Nanobody design against a Deinococcus HEAT repeat domain-containing protein

Target sequence: MMTAVHDLLATALSRRVASTDALGALGLLLEAARATQPAGDDGGLADLLPPELARHRLTDTERRKVIAELSRTLRRQRTLNHSLIWALNKSADPVILPVLERALKSEQQDAASEALNGLALFWPDSAAAVEHAAQSGQGDVKAQAQDLLERGRQADNK

Starting nanobody, numbered sequentially along the chain: EVQLVESGGGLVQAGESLRLSCAASGSTFFPYQMGWYRQPPGKQREGVAAIDSIGITGYAESVKGRFAISKANAKNTVYLQMNSLRPEDTAVYYCKVDYYLDEYWGQGTQVTVSS

A model of the two together, with the target as the first chain:
Amino acid sequence: MMTAVHDLLATALSRRVASTDALGALGLLLEAARATQPAGDDGGLADLLPPELARHRLTDTERRKVIAELSRTLRRQRTLNHSLIWALNKSADPVILPVLERALKSEQQDAASEALNGLALFWPDSAAAVEHAAQSGQGDVKAQAQDLLERGRQADNK
Amino acid sequence: EVQLVESGGGLVQAGESLRLSCAASGSTFFPYQMGWYRQPPGKQREGVAAIDSIGITGYAESVKGRFAISKANAKNTVYLQMNSLRPEDTAVYYCKVDYYLDEYWGQGTQVTVSS
Repeated sequence: MMTAVHDLLATALSRRVASTDALGALGLLLEAARATQPAGDDGGLADLLPPELARHRLTDTERRKVIAELSRTLRRQRTLNHSLIWALNKSADPVILPVLERALKSEQQDAASEALNGLALFWPDSAAAVEHAAQSGQGDVKAQAQDLLERGRQADNK
Repeated sequence: EVQLVESGGGLVQAGESLRLSCAASGSTFFPYQMGWYRQPPGKQREGVAAIDSIGITGYAESVKGRFAISKANAKNTVYLQMNSLRPEDTAVYYCKVDYYLDEYWGQGTQVTVSS
């Protein structure tokens, strides 16, 4: 299984291959690693994956490596891959907060939007970044940030 | 407030097809996941199919090869094409949208497959 994770990671980061399926598998593995219940209960639809993927649980070492390599790759990209941001979001690990905050500033609407999706995982710790985007952002990203800010404040008041 | 508009359910014969749709209104951004769950009579609700913001799909084993989930070109809308329907697919089908911070469920649409 360590070889399978290494192979999947190499595929996901290859420049020659459409990497969305491999990034998808990595994201789902990251999500499964943080779950306390088996897939298929009443939760996320990630548990609908083929059994061979749904059964693998990343070790802490594997999980940290996947997060680190995805984060490092994103930092090097000129054109941000929003699927890579999506995969990082599935980890729900606060270590990704600085990467999300940087991606939020991208001119690419899909990357900034996906970063905002991830920042919702870290409410209220992410509130300052969301507030900044709600005030200083443009277009759909600004509107998305304003929506998240409103929903986050409602959640806080419960 | 996000509201879900589900449509496409009904009564059909075994072997026939139906197409369900679900649109999330009242949100300014695409959820990280949209999908379908179903509750068969007298059973617990179970996942059927999902699609995420980057287009990755997942299916329950019992529907693989028969059902296909897709996103519309318009934001926040997904479809479930259900082919080769069987009586055991009879259930109330619920749309779910997930935004990390919160989640929303549709009211459900009945699908009944007769022998």

All structures and binding effects here were model predictions, and experiments might show something different.

Candidate 1. Binding-wise, the D52E variant was predicted to be improved. In the nanobody's CDR2, D52 had only packed against target W86. E52 kept that contact and added a hydrogen bond to W86, a salt bridge with target K90 and packing on target L45. These gains probably outweighed the loss of binder T28's packing on target A143. D52E was carried forward.

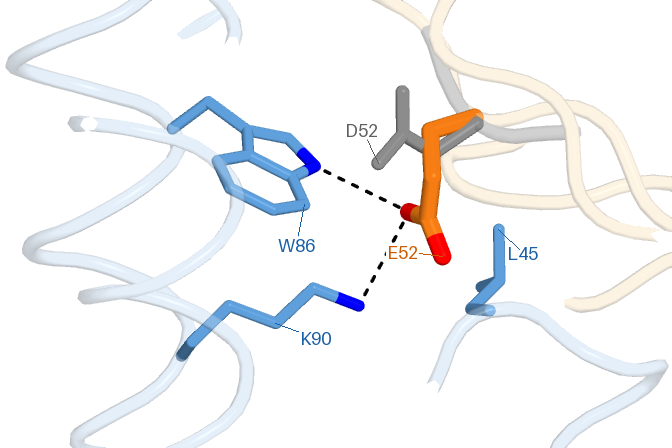
D52E near target L45, W86 and K90, with the old side chain in gray, the new one in orange and target residues in blue. In every panel, a dashed line is a polar contact in that particular model; some don't hold up in repeat predictions, and the text doesn't count them.

Candidate 2. Following I54K, the modelled complex was far less stable. I54 in CDR2 had rested on target H82, S83 and W86, whereas K54 only grazed H82. The pose shifted, and binder Y99 came away from target R151. A flexible, charged side chain was probably a poor match for a patch that had held a compact nonpolar one. The change was dropped.

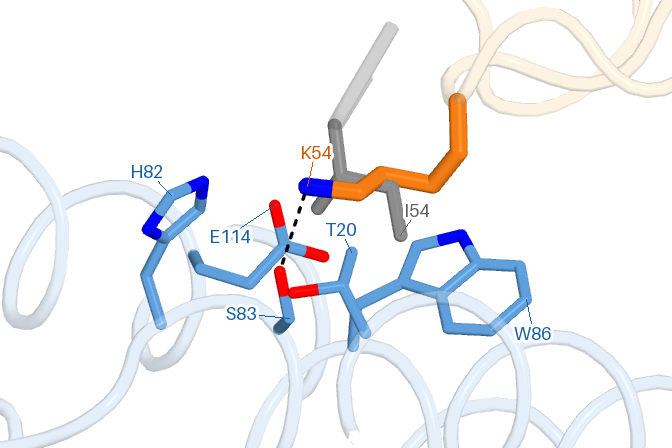
I54K with target H82, S83 and W86.

Candidate 3. The model said that I54P and I56Y together strengthened the interface. Both sat in CDR2, where P54 preserved the packing on target H82, S83 and W86. Y56 retained the isoleucine's contacts with target L48 and W86, added packing on T20 and G24, and hydrogen-bonded to S83 and the backbone of T20 and G24. Tyrosine offers a broad ring and a polar tip, a plausible fit for this mixed surface, although neither change was tested alone. The pair became part of the running best.

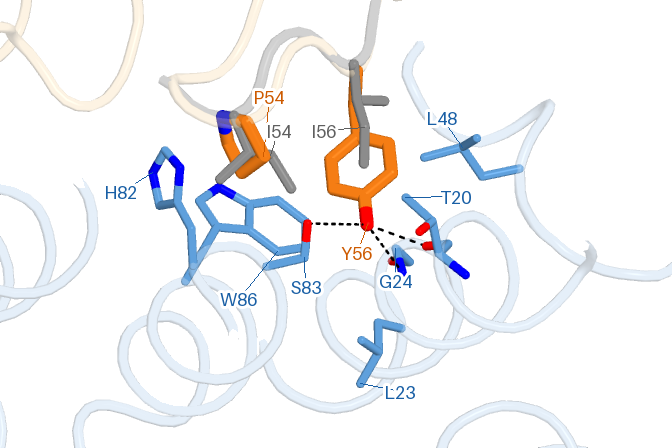
I54P and I56Y with target T20, G24, L48, H82, S83 and W86.

Candidate 4. Y56G, when compared with the running best, produced far looser predicted binding. Glycine removed the side chain that had lain against target T20, G24, L48 and W86. The model could not place this variant reliably, so its contacts were uncertain, but the result suggested that the tyrosine helped anchor CDR2. Y56 stayed.

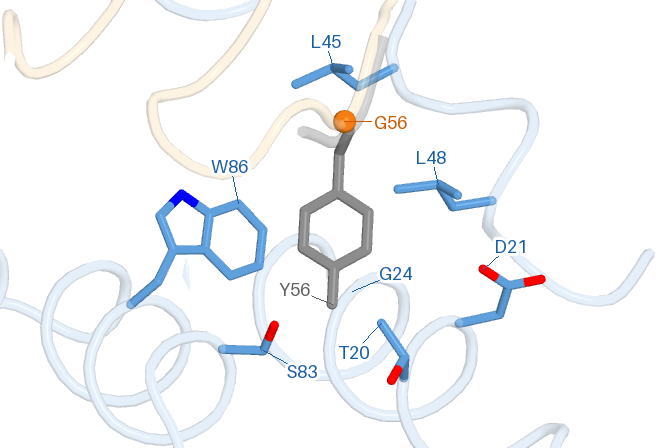
Y56G laid onto the earlier design's pose, with target T20, G24, L48, S83 and W86.

Candidate 5. P31F lowered the predicted affinity sharply. Both the proline and the phenylalanine at this CDR1 position only brushed target N117, so the direct contacts did not explain the result. The pose moved: binder Y100 traded target N117 and L121 for L148, and binder E52 lost target L45. New contacts from binder F30 and Y99 did not compensate. Proline restricts the backbone and may have been holding the loop in shape. P31 was kept.

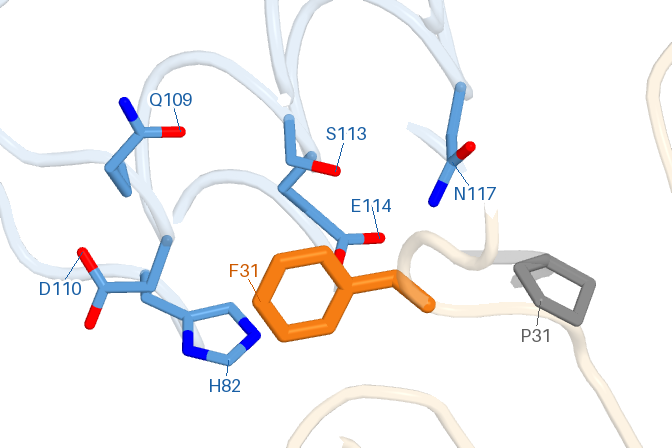
P31F with target S113, E114 and N117.

Candidate 6. F29M with F30K left the nanobody about as good a binder in the prediction. In CDR1, F29 had packed on target Q144 and R151, while M29 lay against Q144, D147 and L148. F30 had only skimmed target S113, N117 and Q144, and K30 made a backbone hydrogen bond to N117. Binder T28 also gained hydrogen bonds to the backbone of target A143 and Q144. The loop seemed to have exchanged one workable arrangement for another, and the running best was unchanged.

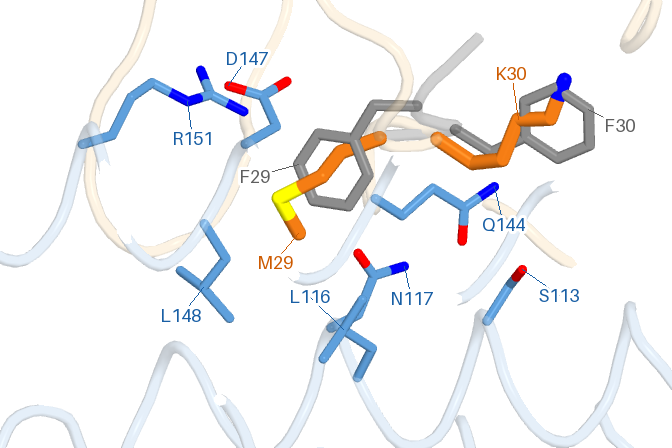
F29M and F30K with target N117, Q144, D147, L148 and R151.

Candidate 7. In predicted binding, the variant with F29Y, Q33T and E52V was severely impaired. No trustworthy pose emerged, leaving the new contacts unknown. In CDR1, F29 had packed on target Q144 and R151, and Q33 had hardly reached target D41. In CDR2, valine could not reproduce E52's side-chain hydrogen bond to target W86 or its salt bridge with K90. That was a plausible cost, but the three effects could not be separated. All were discarded.

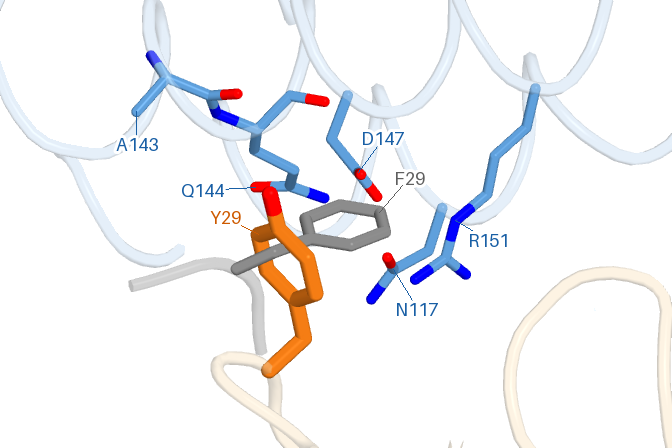
F29Y with target Q144, D147 and R151.

Candidate 8. After E52M and S53P, the complex was computed to be much less stable. M52 packed on target L28 and W86 but lacked the glutamate's bonds to W86 and K90. P53 also leaned on W86, giving up the serine's hydrogen bond to target E114. The pose shifted, and binder Y56 lost its hold on target T20 and the G24 backbone, although binder Y104 gained a hydrogen bond to target R151. Nonpolar contact apparently could not replace CDR2's polar pairings, and neither change was kept.

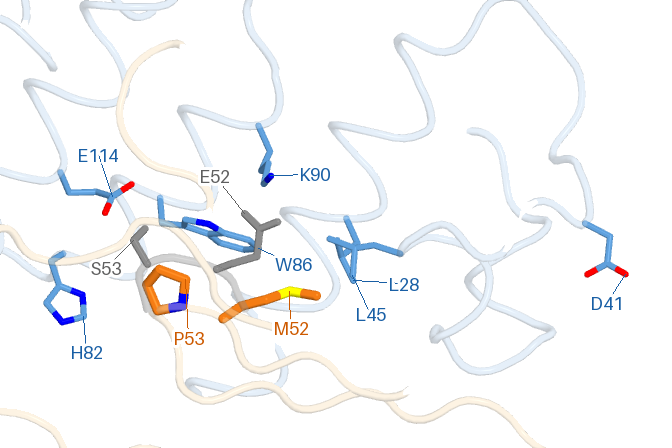
E52M and S53P with target L28, W86, K90 and E114.

Candidate 9. According to the model, Y56N greatly weakened the interface. Asparagine can form hydrogen bonds, but N56 made only glancing contact with target T20 and W86, losing the tyrosine's packing and bonds. In the altered pose, binder Q33 and A50 met target L45, while binder Y59 lost its backbone bond with target G43 and binder K64 its salt bridge with target D47. Together with the glycine result, this suggested that the site needed bulk and reach. Y56 was retained.

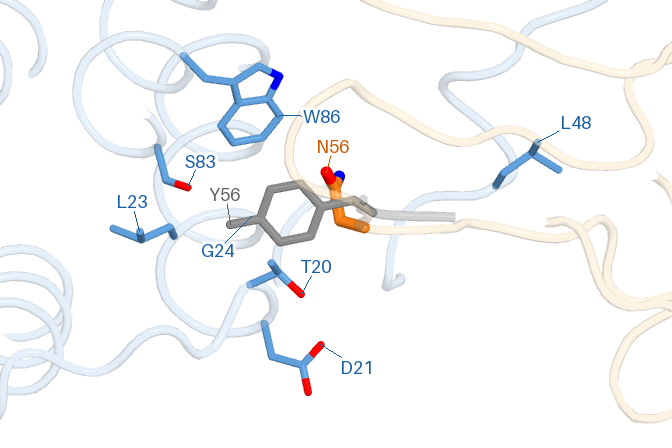
Y56N with target T20, G24, L48, S83 and W86.

Candidate 10. T28N, F30Y and Y32K, all in CDR1, gave tighter predicted binding than the running best. T28 had only grazed target A143, whereas N28 packed on it and made a backbone hydrogen bond to Q144. Y30 replaced the phenylalanine's faint contacts with packing on target S113, E114 and N117, a hydrogen bond to E114 and a backbone bond to N117. K32 packed on N117 as Y32 had.

The pose shifted too. Binder Y99 bonded to target D147, and binder Y100 exchanged target L121 for L116 and L148, while binder E52 and Y59 lost their links to target L45 and G43, respectively. A ring bearing a hydroxyl plausibly suited the polar helix around target E114, but no single change could be credited. All three were carried forward.

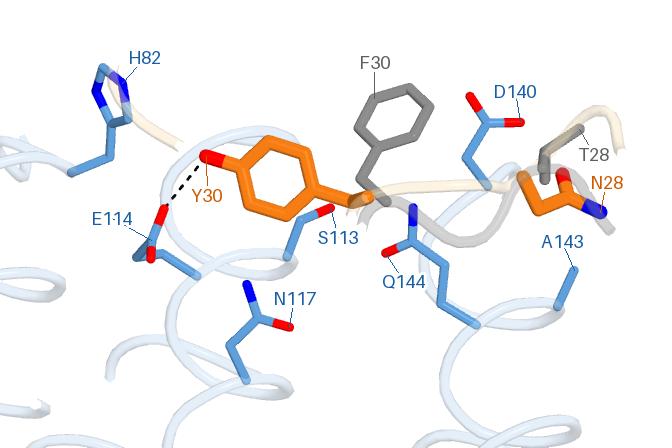
F30Y and T28N with target S113, E114, N117, A143 and Q144.

Candidate 11. E52F with Y56V cut the predicted affinity steeply. The pose changed, with F52 against target L28, L45, L48 and L49, and V56 against target G24, L28, P50 and L53. Gone were the old residues' bonds to target W86, K90, T20 and S83, and CDR1 lost its hydrogen bonds to target E114 and Q144. The nonpolar pair may have drawn CDR2 toward a leucine-rich patch at the expense of its specific pairings. Both changes were dropped.

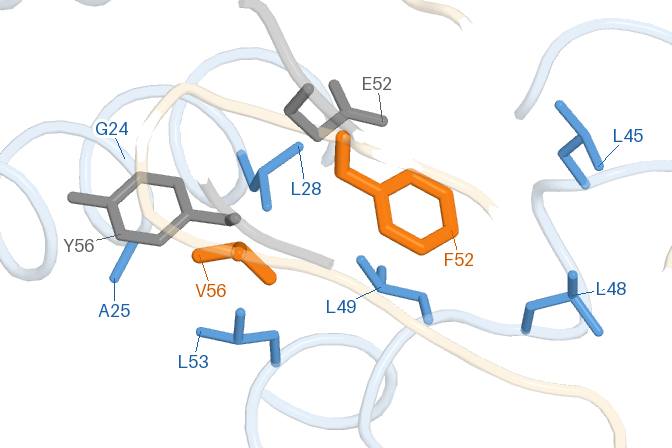
Y56V and E52F, with the old binder laid onto the new pose, beside target G24, L28, L45, L48, L49 and L53.

Candidate 12. Y30L, Y59I and Y104E left the nanobody a far weaker binder in the model. L30 packed on target Q144, abandoning the tyrosine's site at S113, E114 and N117. Position 59 in CDR2 touched the target only lightly with either residue. In CDR3, Y104 had hydrogen-bonded to target R151, but E104 found no lasting partner despite a charge complementary to arginine. The pose shifted, with binder N28 and F29 making backbone bonds to target D147 and binder Y56 losing its bond to target S83. The lost hydrogen bonds probably contributed, though no change was isolated. None was kept.

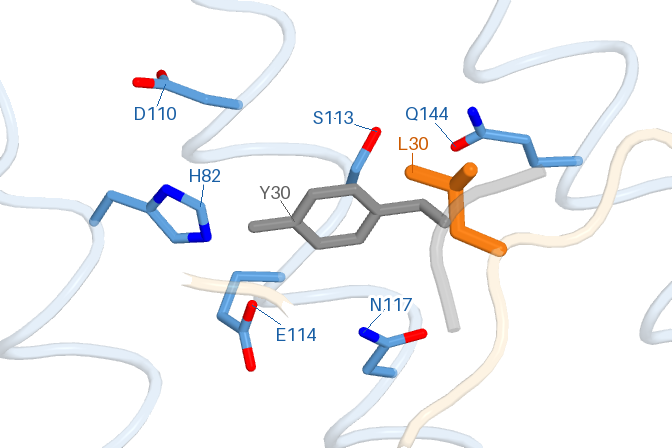
Y30L with target S113, E114, N117 and Q144.

Candidate 13. As for binding, the E52D variant was predicted to be essentially unchanged. Unlike in the starting design, D52 now made both the hydrogen bond to target W86 and the salt bridge with K90. It also avoided E52's close approach to the like-charged target E31. Binder P54 gained packing on target H82, while binder Y30 and Y56 lost bonds to target N117 and S83, respectively. Making the carboxylate's pairings therefore seemed to matter more than side-chain length. E52 remained in the running best.

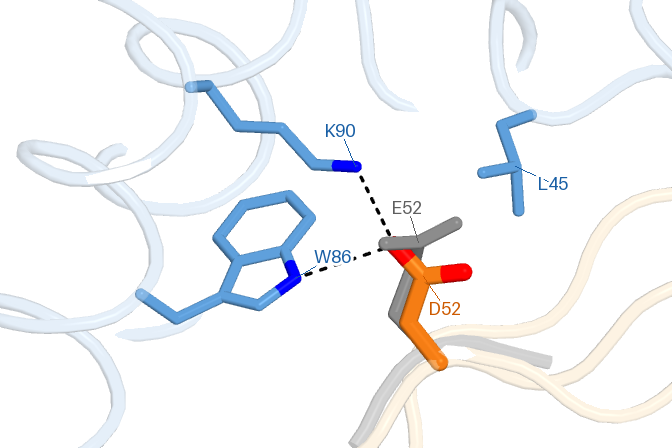
E52D with target L45, W86 and K90.

Candidate 14. With D102P, the predicted complex was far less stable. D102 in CDR3 had formed a salt bridge with target R151, which proline could only pack against. The pose moved, costing binder N28, K32 and Y56 contacts with the target and bringing binder K32 near the like-charged target K90. New hydrogen bonds from binder S27 and Y59 did not offset this. The missing charge was a likely cause, perhaps compounded by proline's constraint on the loop. D102 stayed.

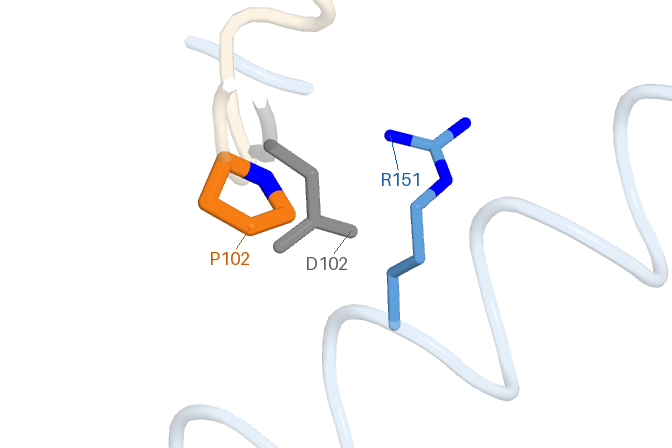
D102P with target R151.

Candidate 15. The model indicated that G35M with D102M weakened the interface. Position 35, at the end of CDR1, had no steady contact with the target before or after. M102 packed on target R151 in place of the salt bridge, and in the shifted pose binder N28 left target A143 and binder Y56 lost its bond to target S83. This again pointed to the value of the acid, although an indirect effect of M35 could not be excluded. Neither change was adopted.

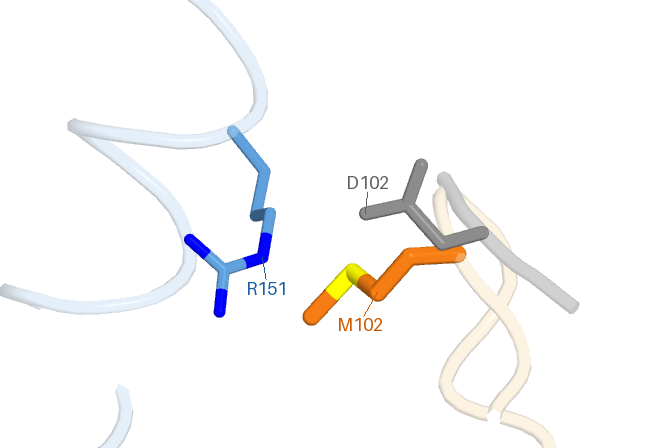
D102M with target R151.

The best design overall was candidate 10, carrying T28N, F30Y, Y32K, D52E, I54P and I56Y. It was predicted to bind far better than the starting nanobody, and its interface was modelled with confidence.

Final sequence: EVQLVESGGGLVQAGESLRLSCAASGSNFYPKQMGWYRQPPGKQREGVAAIESPGYTGYAESVKGRFAISKANAKNTVYLQMNSLRPEDTAVYYCKVDYYLDEYWGQGTQVTVSS

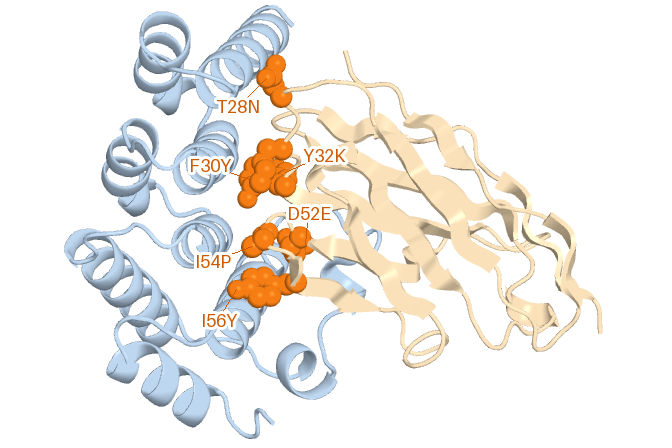
The whole final complex, with the target in pale blue, the binder in pale orange and side chains that differ from the start as orange spheres.

The predictions favored a binder that combined packing with specific polar bonds across the target's helices. In CDR2, that meant an acid at 52 paired with target W86 and K90, a compact nonpolar residue at 54 against W86, and tyrosine at 56 spanning target T20, G24, S83 and W86, alongside S53 bonded to target E114. In CDR1, they favored proline at 31 and the combination of N28, Y30 and K32, with Y30 lying along target S113, E114 and N117. In CDR3, they favored an acid at 102 facing target R151, which binder Y99 and Y104 also contacted. Binder Y100 and L101 supplied packing around target A120, W123 and L148, though they were never varied.

The predictions argued against small side chains at 56, lysine at 54, phenylalanine at 31 and proline at 102. Every variant with a nonpolar residue in place of the acid at 52 or 102 also fared worse, though most carried other changes too.